# Nanobody mutations against a Saprospiraceae transcriptional repressor

The target is a transcriptional repressor from a Saprospiraceae bacterium: MEIHQLSWKEVLNSRSLKATQVRLKLLQILEQRTSATPYSILLKSMTPVDRVTLYRTLESLLNQGIIHEAYSEHEETYFALCGRECNEVNHNHKHIHFKCIRCNEVTCMHASLQHEIEVPGVEIHHWSIVATGICNHCCKA

The starting nanobody, numbered sequentially along its chain: QVQLVETGGGLVQPGGSLRLSCTASGFTVSGKDMTWYRQAPGKQRELVAVIDGKDGEPNYTDSVRGRFTISRDNTKNMVYLQMNSLKPEDTAVYYCNVMLSKSWGQGTQVTVSS

All structures and binding outcomes here are computed, not measured.

## 1. p.Asp33Thr

Binder Asp33, in CDR1, hydrogen-bonds to target Tyr39 and Tyr55 and forms a salt bridge with Arg51. Would p.Asp33Thr leave predicted binding unaffected?

No, predicted binding drops, and the starting design remains the current lead. No reliable pose emerges, but neutral threonine presumably cannot replace the salt bridge.

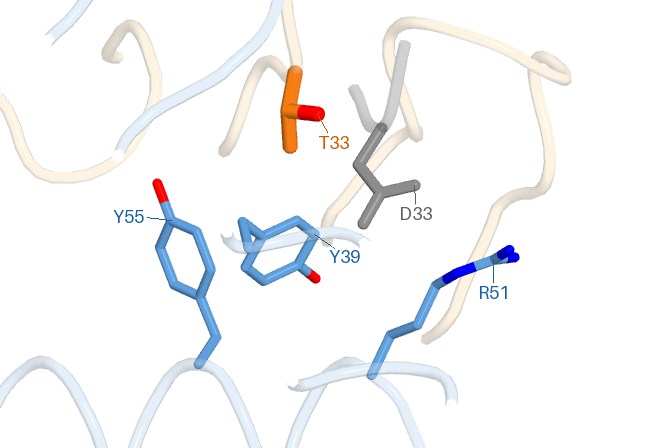
Binder p.Asp33Thr, old side chain gray and new orange, with target Tyr39, Arg51 and Tyr55 in blue. The close-ups each come from a single predicted structure, whose polar contacts are dashed; the discussion ignores those that don't recur across predictions.

## 2. p.Leu100Ser

Binder Leu100, in CDR3, rests against target Tyr55, Leu58 and Phe79. Is p.Leu100Ser likely to make the binder stickier?

No, it is predicted to be less sticky. Its placement is uncertain, but serine is probably too small and polar for this hydrophobic patch.

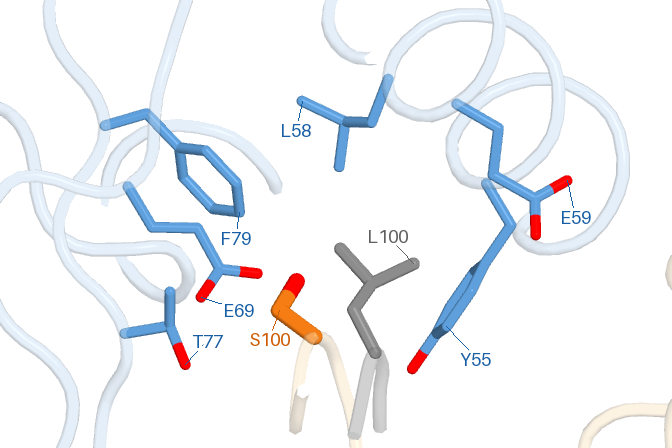
Binder p.Leu100Ser with target Tyr55, Leu58 and Phe79.

## 3. p.Pro58Gln + p.Leu100Phe

Binder Pro58, in CDR2, has no stable target contact, while Leu100 covers the hydrophobic patch. Would skipping this pair mean missing a better binder?

No, modelled binding is about the same, so neither mutation is kept. Gln58 finds no lasting partner, and Phe100 adds target Tyr39 to leucine's contacts. That wider reach brings no evident benefit in this pairing.

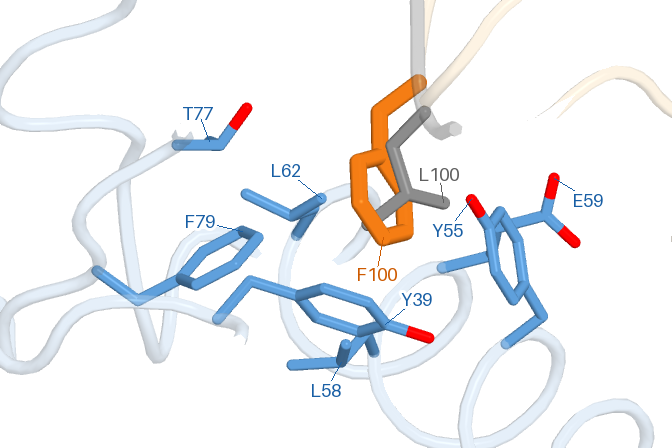
Binder p.Leu100Phe with target Tyr39, Tyr55, Leu58 and Phe79.

## 4. p.Val50Asp + p.Lys102Asn

Binder Val50, in CDR2, touches target Arg51 and Val52, whereas CDR3's Lys102 makes no consistent contact. Is it true that these mutations would leave binding unchanged?

No, computed binding falls sharply, with no dependable pose. Burying a charge at position 50 may be costly, though either mutation could be responsible.

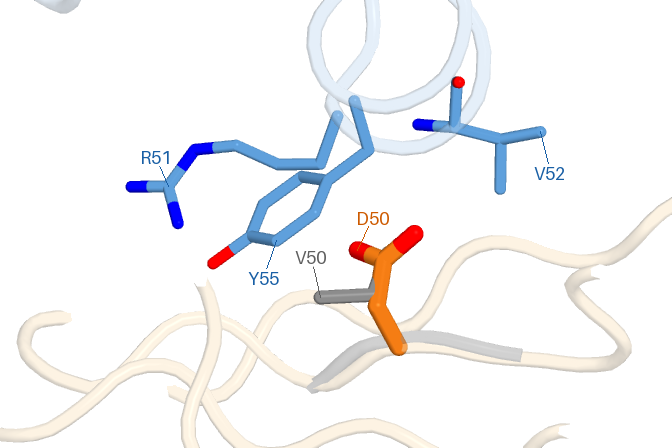
Binder p.Val50Asp, overlaid on the earlier pose, with target Arg51, Val52 and Tyr55.

## 5. p.Glu57Ser + p.Leu100Phe

Binder Glu57, in CDR2, has no regular target partner, and Leu100 meets target Tyr55, Leu58 and Phe79. Is this variant likely to be stickier?

Yes, it is predicted to be stickier and becomes the current lead. Phe100 again adds target Tyr39, Ser57 makes no stable contact, and binder Thr61 gains a hydrogen bond to target Arg56. The aromatic ring may cover the patch better, but variant 3 carries it without gain, and neither mutation is tested alone.

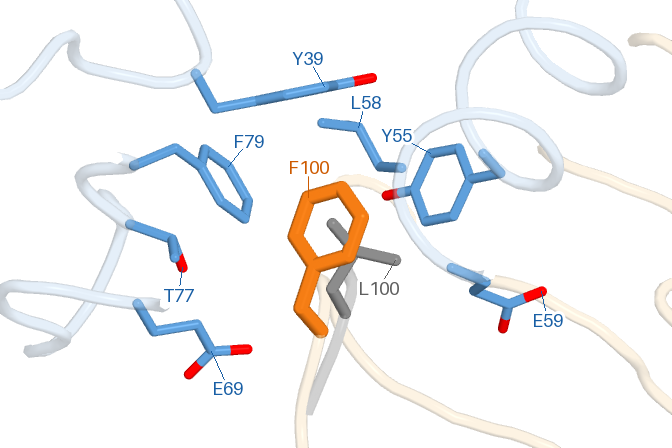
Binder p.Leu100Phe beside target Tyr39, Tyr55, Leu58 and Phe79.

## 6. p.Asp33Arg

Binder Asp33 still bonds with target Tyr39, Arg51 and Tyr55. Would dropping p.Asp33Arg from the panel mean losing a better binder?

No, drop it, as predicted binding declines steeply. No trustworthy pose results. A long, positive side chain probably repels target Arg51 where aspartate attracts it.

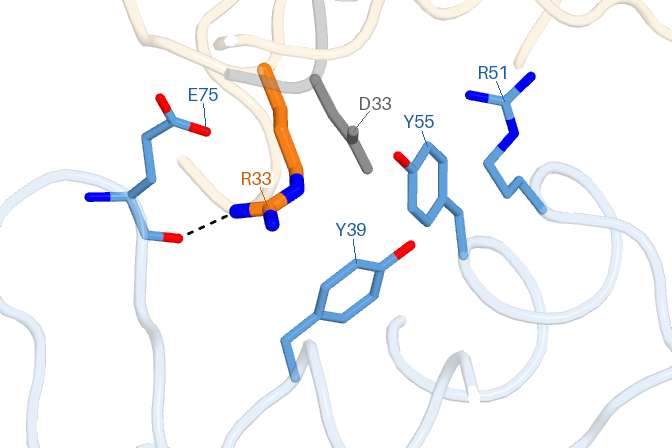
Binder p.Asp33Arg with target Tyr39, Arg51, Tyr55 and Glu75.

## 7. p.Val29Ile + p.Asn59Asp

Binder Val29, in CDR1, has no persistent target contact, while Asn59, in CDR2, leans on target Val52. Would binding be unaffected by this pair?

No, modelled binding rises, and both mutations join the current lead. Ile29 still lacks a partner. Asp59 sits against target Arg51 and Val52 and hydrogen-bonds to their backbone. Elsewhere, binder Asp33 gains packing against target Tyr55, and binder Met99 loses target Tyr39. The backbone bonds may outweigh repulsion from nearby target Asp50, although Ile29 could contribute indirectly.

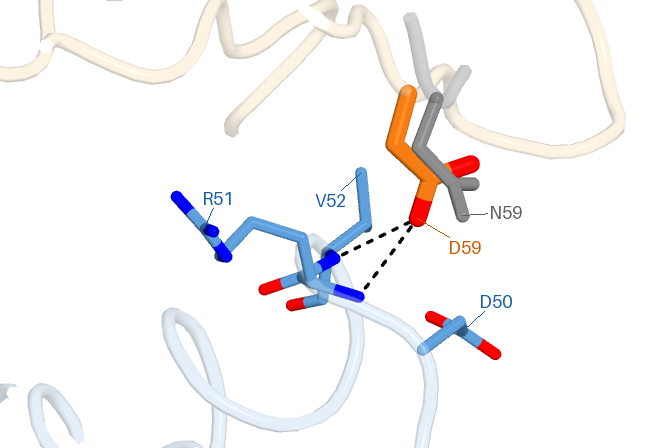
Binder p.Asn59Asp with target Asp50, Arg51 and Val52.

## 8. p.Val50Asn + p.Phe100Tyr

Binder Val50 now touches target Arg51 and Tyr55, and binder Phe100 meets target Tyr39, Tyr55, Leu58 and Phe79. Are these mutations likely to add stickiness?

No, the variant is predicted to be far less sticky. Tyr100 keeps its packing and hydrogen-bonds to target Glu59, with a backbone bond to Thr77. However, the pose shifts, Asn50 loses target Tyr55, and binder Asp33 loses both tyrosine hydrogen bonds. Added polarity at either site may unsettle the central contacts.

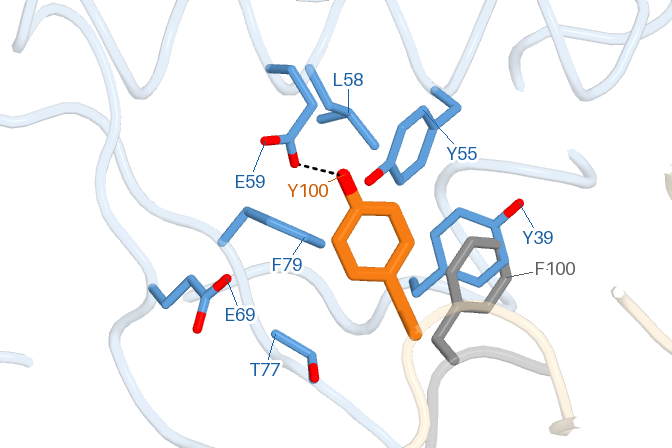
Binder p.Phe100Tyr, the old binder overlaid on the new pose, with target Tyr55, Glu59 and Thr77.

## 9. p.Asp33Tyr

Binder Asp33 pairs with target Arg51 and hydrogen-bonds to Tyr39 and Tyr55. Would leaving out p.Asp33Tyr mean overlooking a better binder?

No, computed binding is much weaker. Tyr33 merely rests against target Tyr39, and target Tyr55 trades its contacts with binder Thr35 and Val50 for binder Tyr37. Lost charge and added bulk probably both hurt.

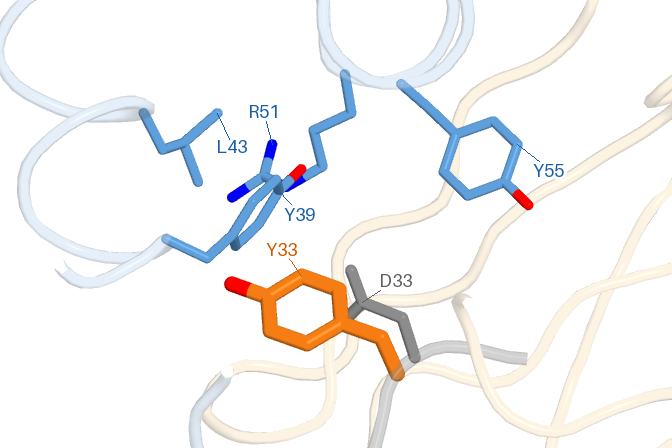
Binder p.Asp33Tyr with target Tyr39, Leu43, Arg51 and Tyr55.

## 10. p.Lys32Pro

Binder Lys32, in CDR1, touches His74 in a target loop. Is p.Lys32Pro likely to make the nanobody stickier?

Yes, it is predicted to be stickier and becomes the current lead. Pro32 contacts both target His74 and Glu75, and binder Met99 regains target Tyr39. An uncharged side chain may settle against this loop better than flexible lysine does.

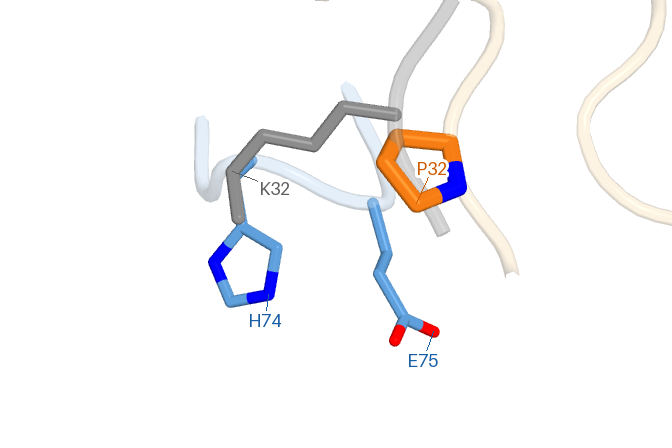
Binder p.Lys32Pro with target His74 and Glu75.

## 11. p.Asp52Asn + p.Phe100Tyr

Binder Asp52, in CDR2, forms a second salt bridge with target Arg51. Binder Phe100 covers the hydrophobic patch and now target Thr77. Would this pair leave binding as it is?

No, predicted binding drops greatly, and the pose is unresolved. Neutralizing Asp52 plausibly weakens the hold on Arg51, but Tyr100, also present in variant 8, may share the blame.

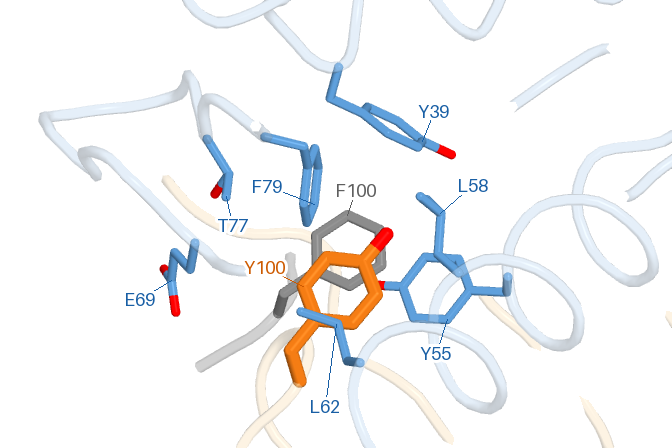
Binder p.Phe100Tyr with target Tyr39, Tyr55, Leu58 and Phe79.

## 12. p.Asp33Lys + p.Met99Trp

Binder Asp33 engages target Tyr39, Arg51 and Tyr55, while CDR3's Met99 touches target Tyr39 and Glu75. Would discarding this variant cost us a better binder?

No, modelled binding declines severely, with no reliable pose. Lysine probably repels target Arg51, consistent with the other losses at position 33. Tryptophan's effect cannot be separated out.

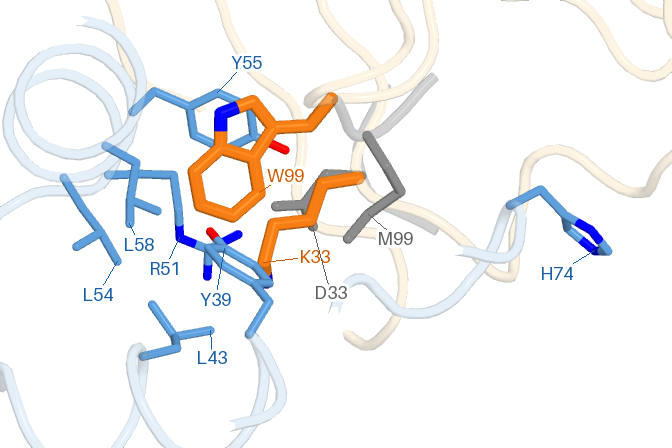
Binder p.Asp33Lys + p.Met99Trp, overlaid on the earlier pose, with target Tyr39, Arg51, Tyr55 and His74.

## 13. p.Pro32Trp

Binder Pro32 lies against target His74 and Glu75. Is it true that p.Pro32Trp would leave binding unaffected?

Yes, predicted binding is essentially unaffected, and Pro32 stays. Trp32 spans target Glu73 through Glu76, and binder Lys54 hydrogen-bonds to the target's Glu75 backbone. Binder Phe100 gains target Leu62 but loses Tyr39 and Thr77. These changes may cancel, and proline's rigidity appears unnecessary here.

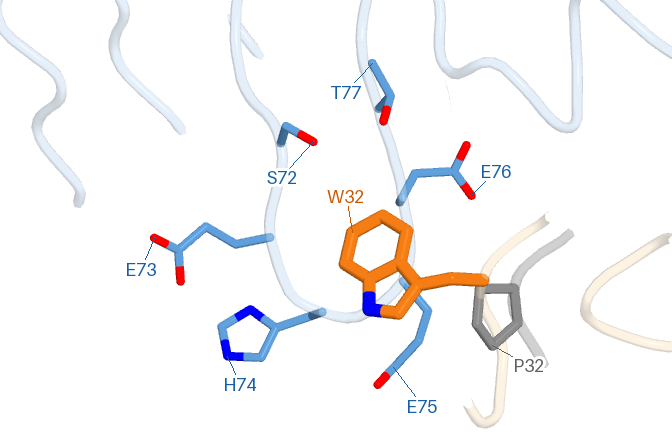
Binder p.Pro32Trp with target Glu73, His74, Glu75 and Glu76.

## 14. p.Asp59Leu + p.Phe100Gln

Binder Asp59 bonds to the backbone of target Arg51 and Val52, and binder Phe100 occupies the hydrophobic patch. Is this pair likely to increase stickiness?

No, it is expected to be much less sticky, and its placement is uncertain. Leucine's side chain cannot hydrogen-bond, and glutamine is a polar substitute for an aromatic ring, so either could explain the loss.

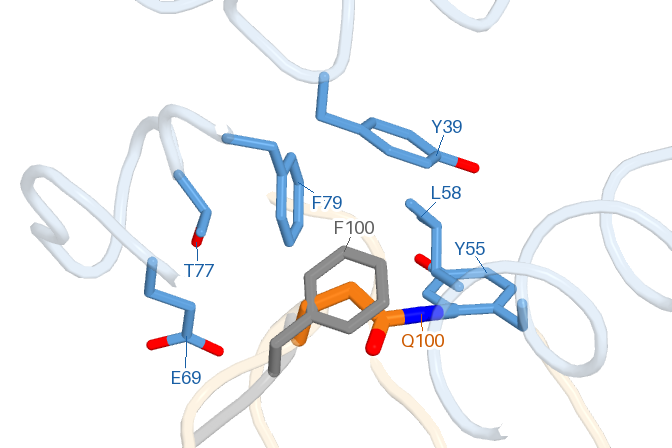
Binder p.Phe100Gln with target Tyr39, Tyr55, Leu58 and Phe79.

## 15. p.Asp52Tyr + p.Asp59Met

Binder Asp52 and Asp59 hold target Arg51 by its side chain and backbone, respectively. Would omitting this pair mean missing a better binder?

No, computed binding is far weaker, without a dependable pose. Removing both carboxylates probably strips away polar bonds around Arg51, though each mutation's share is unknown.

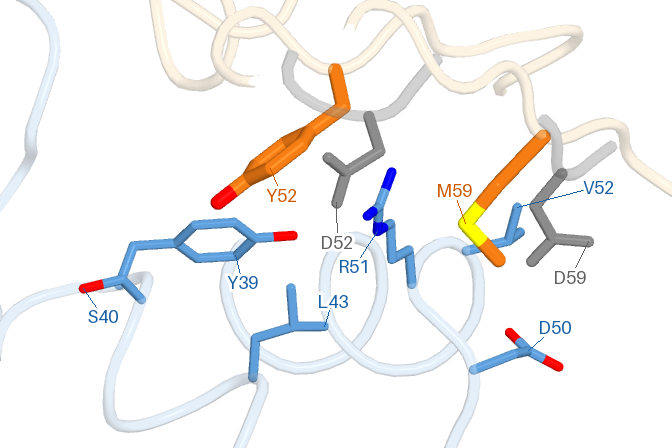
Binder p.Asp52Tyr + p.Asp59Met with target Asp50, Arg51 and Val52.

## 16. p.Phe27Gly + p.Asp52Leu

Binder Phe27, in CDR1, touches target His74, and binder Asp52 pairs with target Arg51. Would binding stay the same with these mutations?

No, predicted binding falls sharply. Gly27 has no stable contact, and Leu52 touches Arg51 without a salt bridge. Binder Asp33 also loses its bonds to target Arg51 and Tyr39. New packing by binder Met99 and Phe100 apparently cannot compensate, and either mutation may contribute.

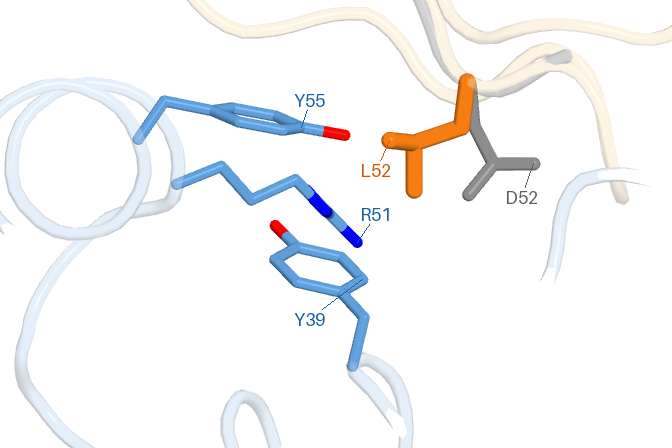
Binder p.Asp52Leu, the old binder overlaid on the new pose, with target Tyr39, Arg51 and Tyr55.

## What this target wants

The best design carries p.Val29Ile + p.Lys32Pro + p.Glu57Ser + p.Asn59Asp + p.Leu100Phe. It is predicted to bind far better than the start, with moderate confidence in its modelled interface.

Its sequence: QVQLVETGGGLVQPGGSLRLSCTASGFTISGPDMTWYRQAPGKQRELVAVIDGKDGSPDYTDSVRGRFTISRDNTKNMVYLQMNSLKPEDTAVYYCNVMFSKSWGQGTQVTVSS

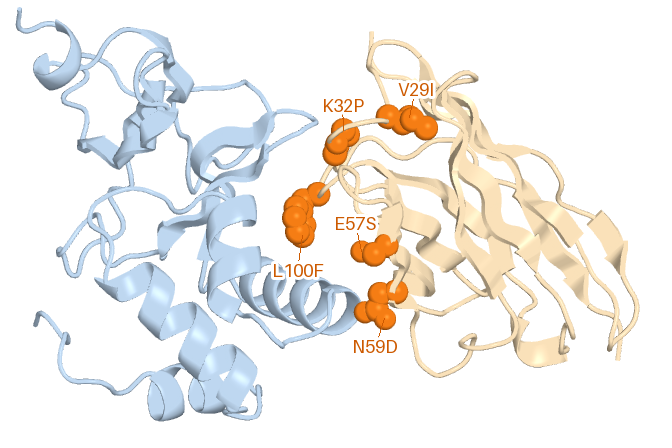
The final complex, target pale blue and binder pale orange, with side chains that differ from the start as orange spheres.

The predictions favor binder aspartates around target Arg51: Asp33 and Asp52 for salt bridges, and Asp59 for hydrogen bonds to the backbone. The evidence is strongest for Asp33, where every single replacement tried lowers predicted binding.

They also favor hydrophobic side chains around target Tyr55, with valine at binder position 50 and phenylalanine or leucine at 100. At binder position 32, proline or tryptophan suits the target's His74 and Glu75 loop. Framework Tyr37 and Thr61 add hydrogen bonds to target Glu59 and Arg56, though neither is varied.

The predictions argue against neutral or positive replacements for binder Asp33 and against serine at 100. Paired mutations suggest, less firmly, avoiding other polar residues at 50 or 100 and the loss of either aspartate at 52 or 59.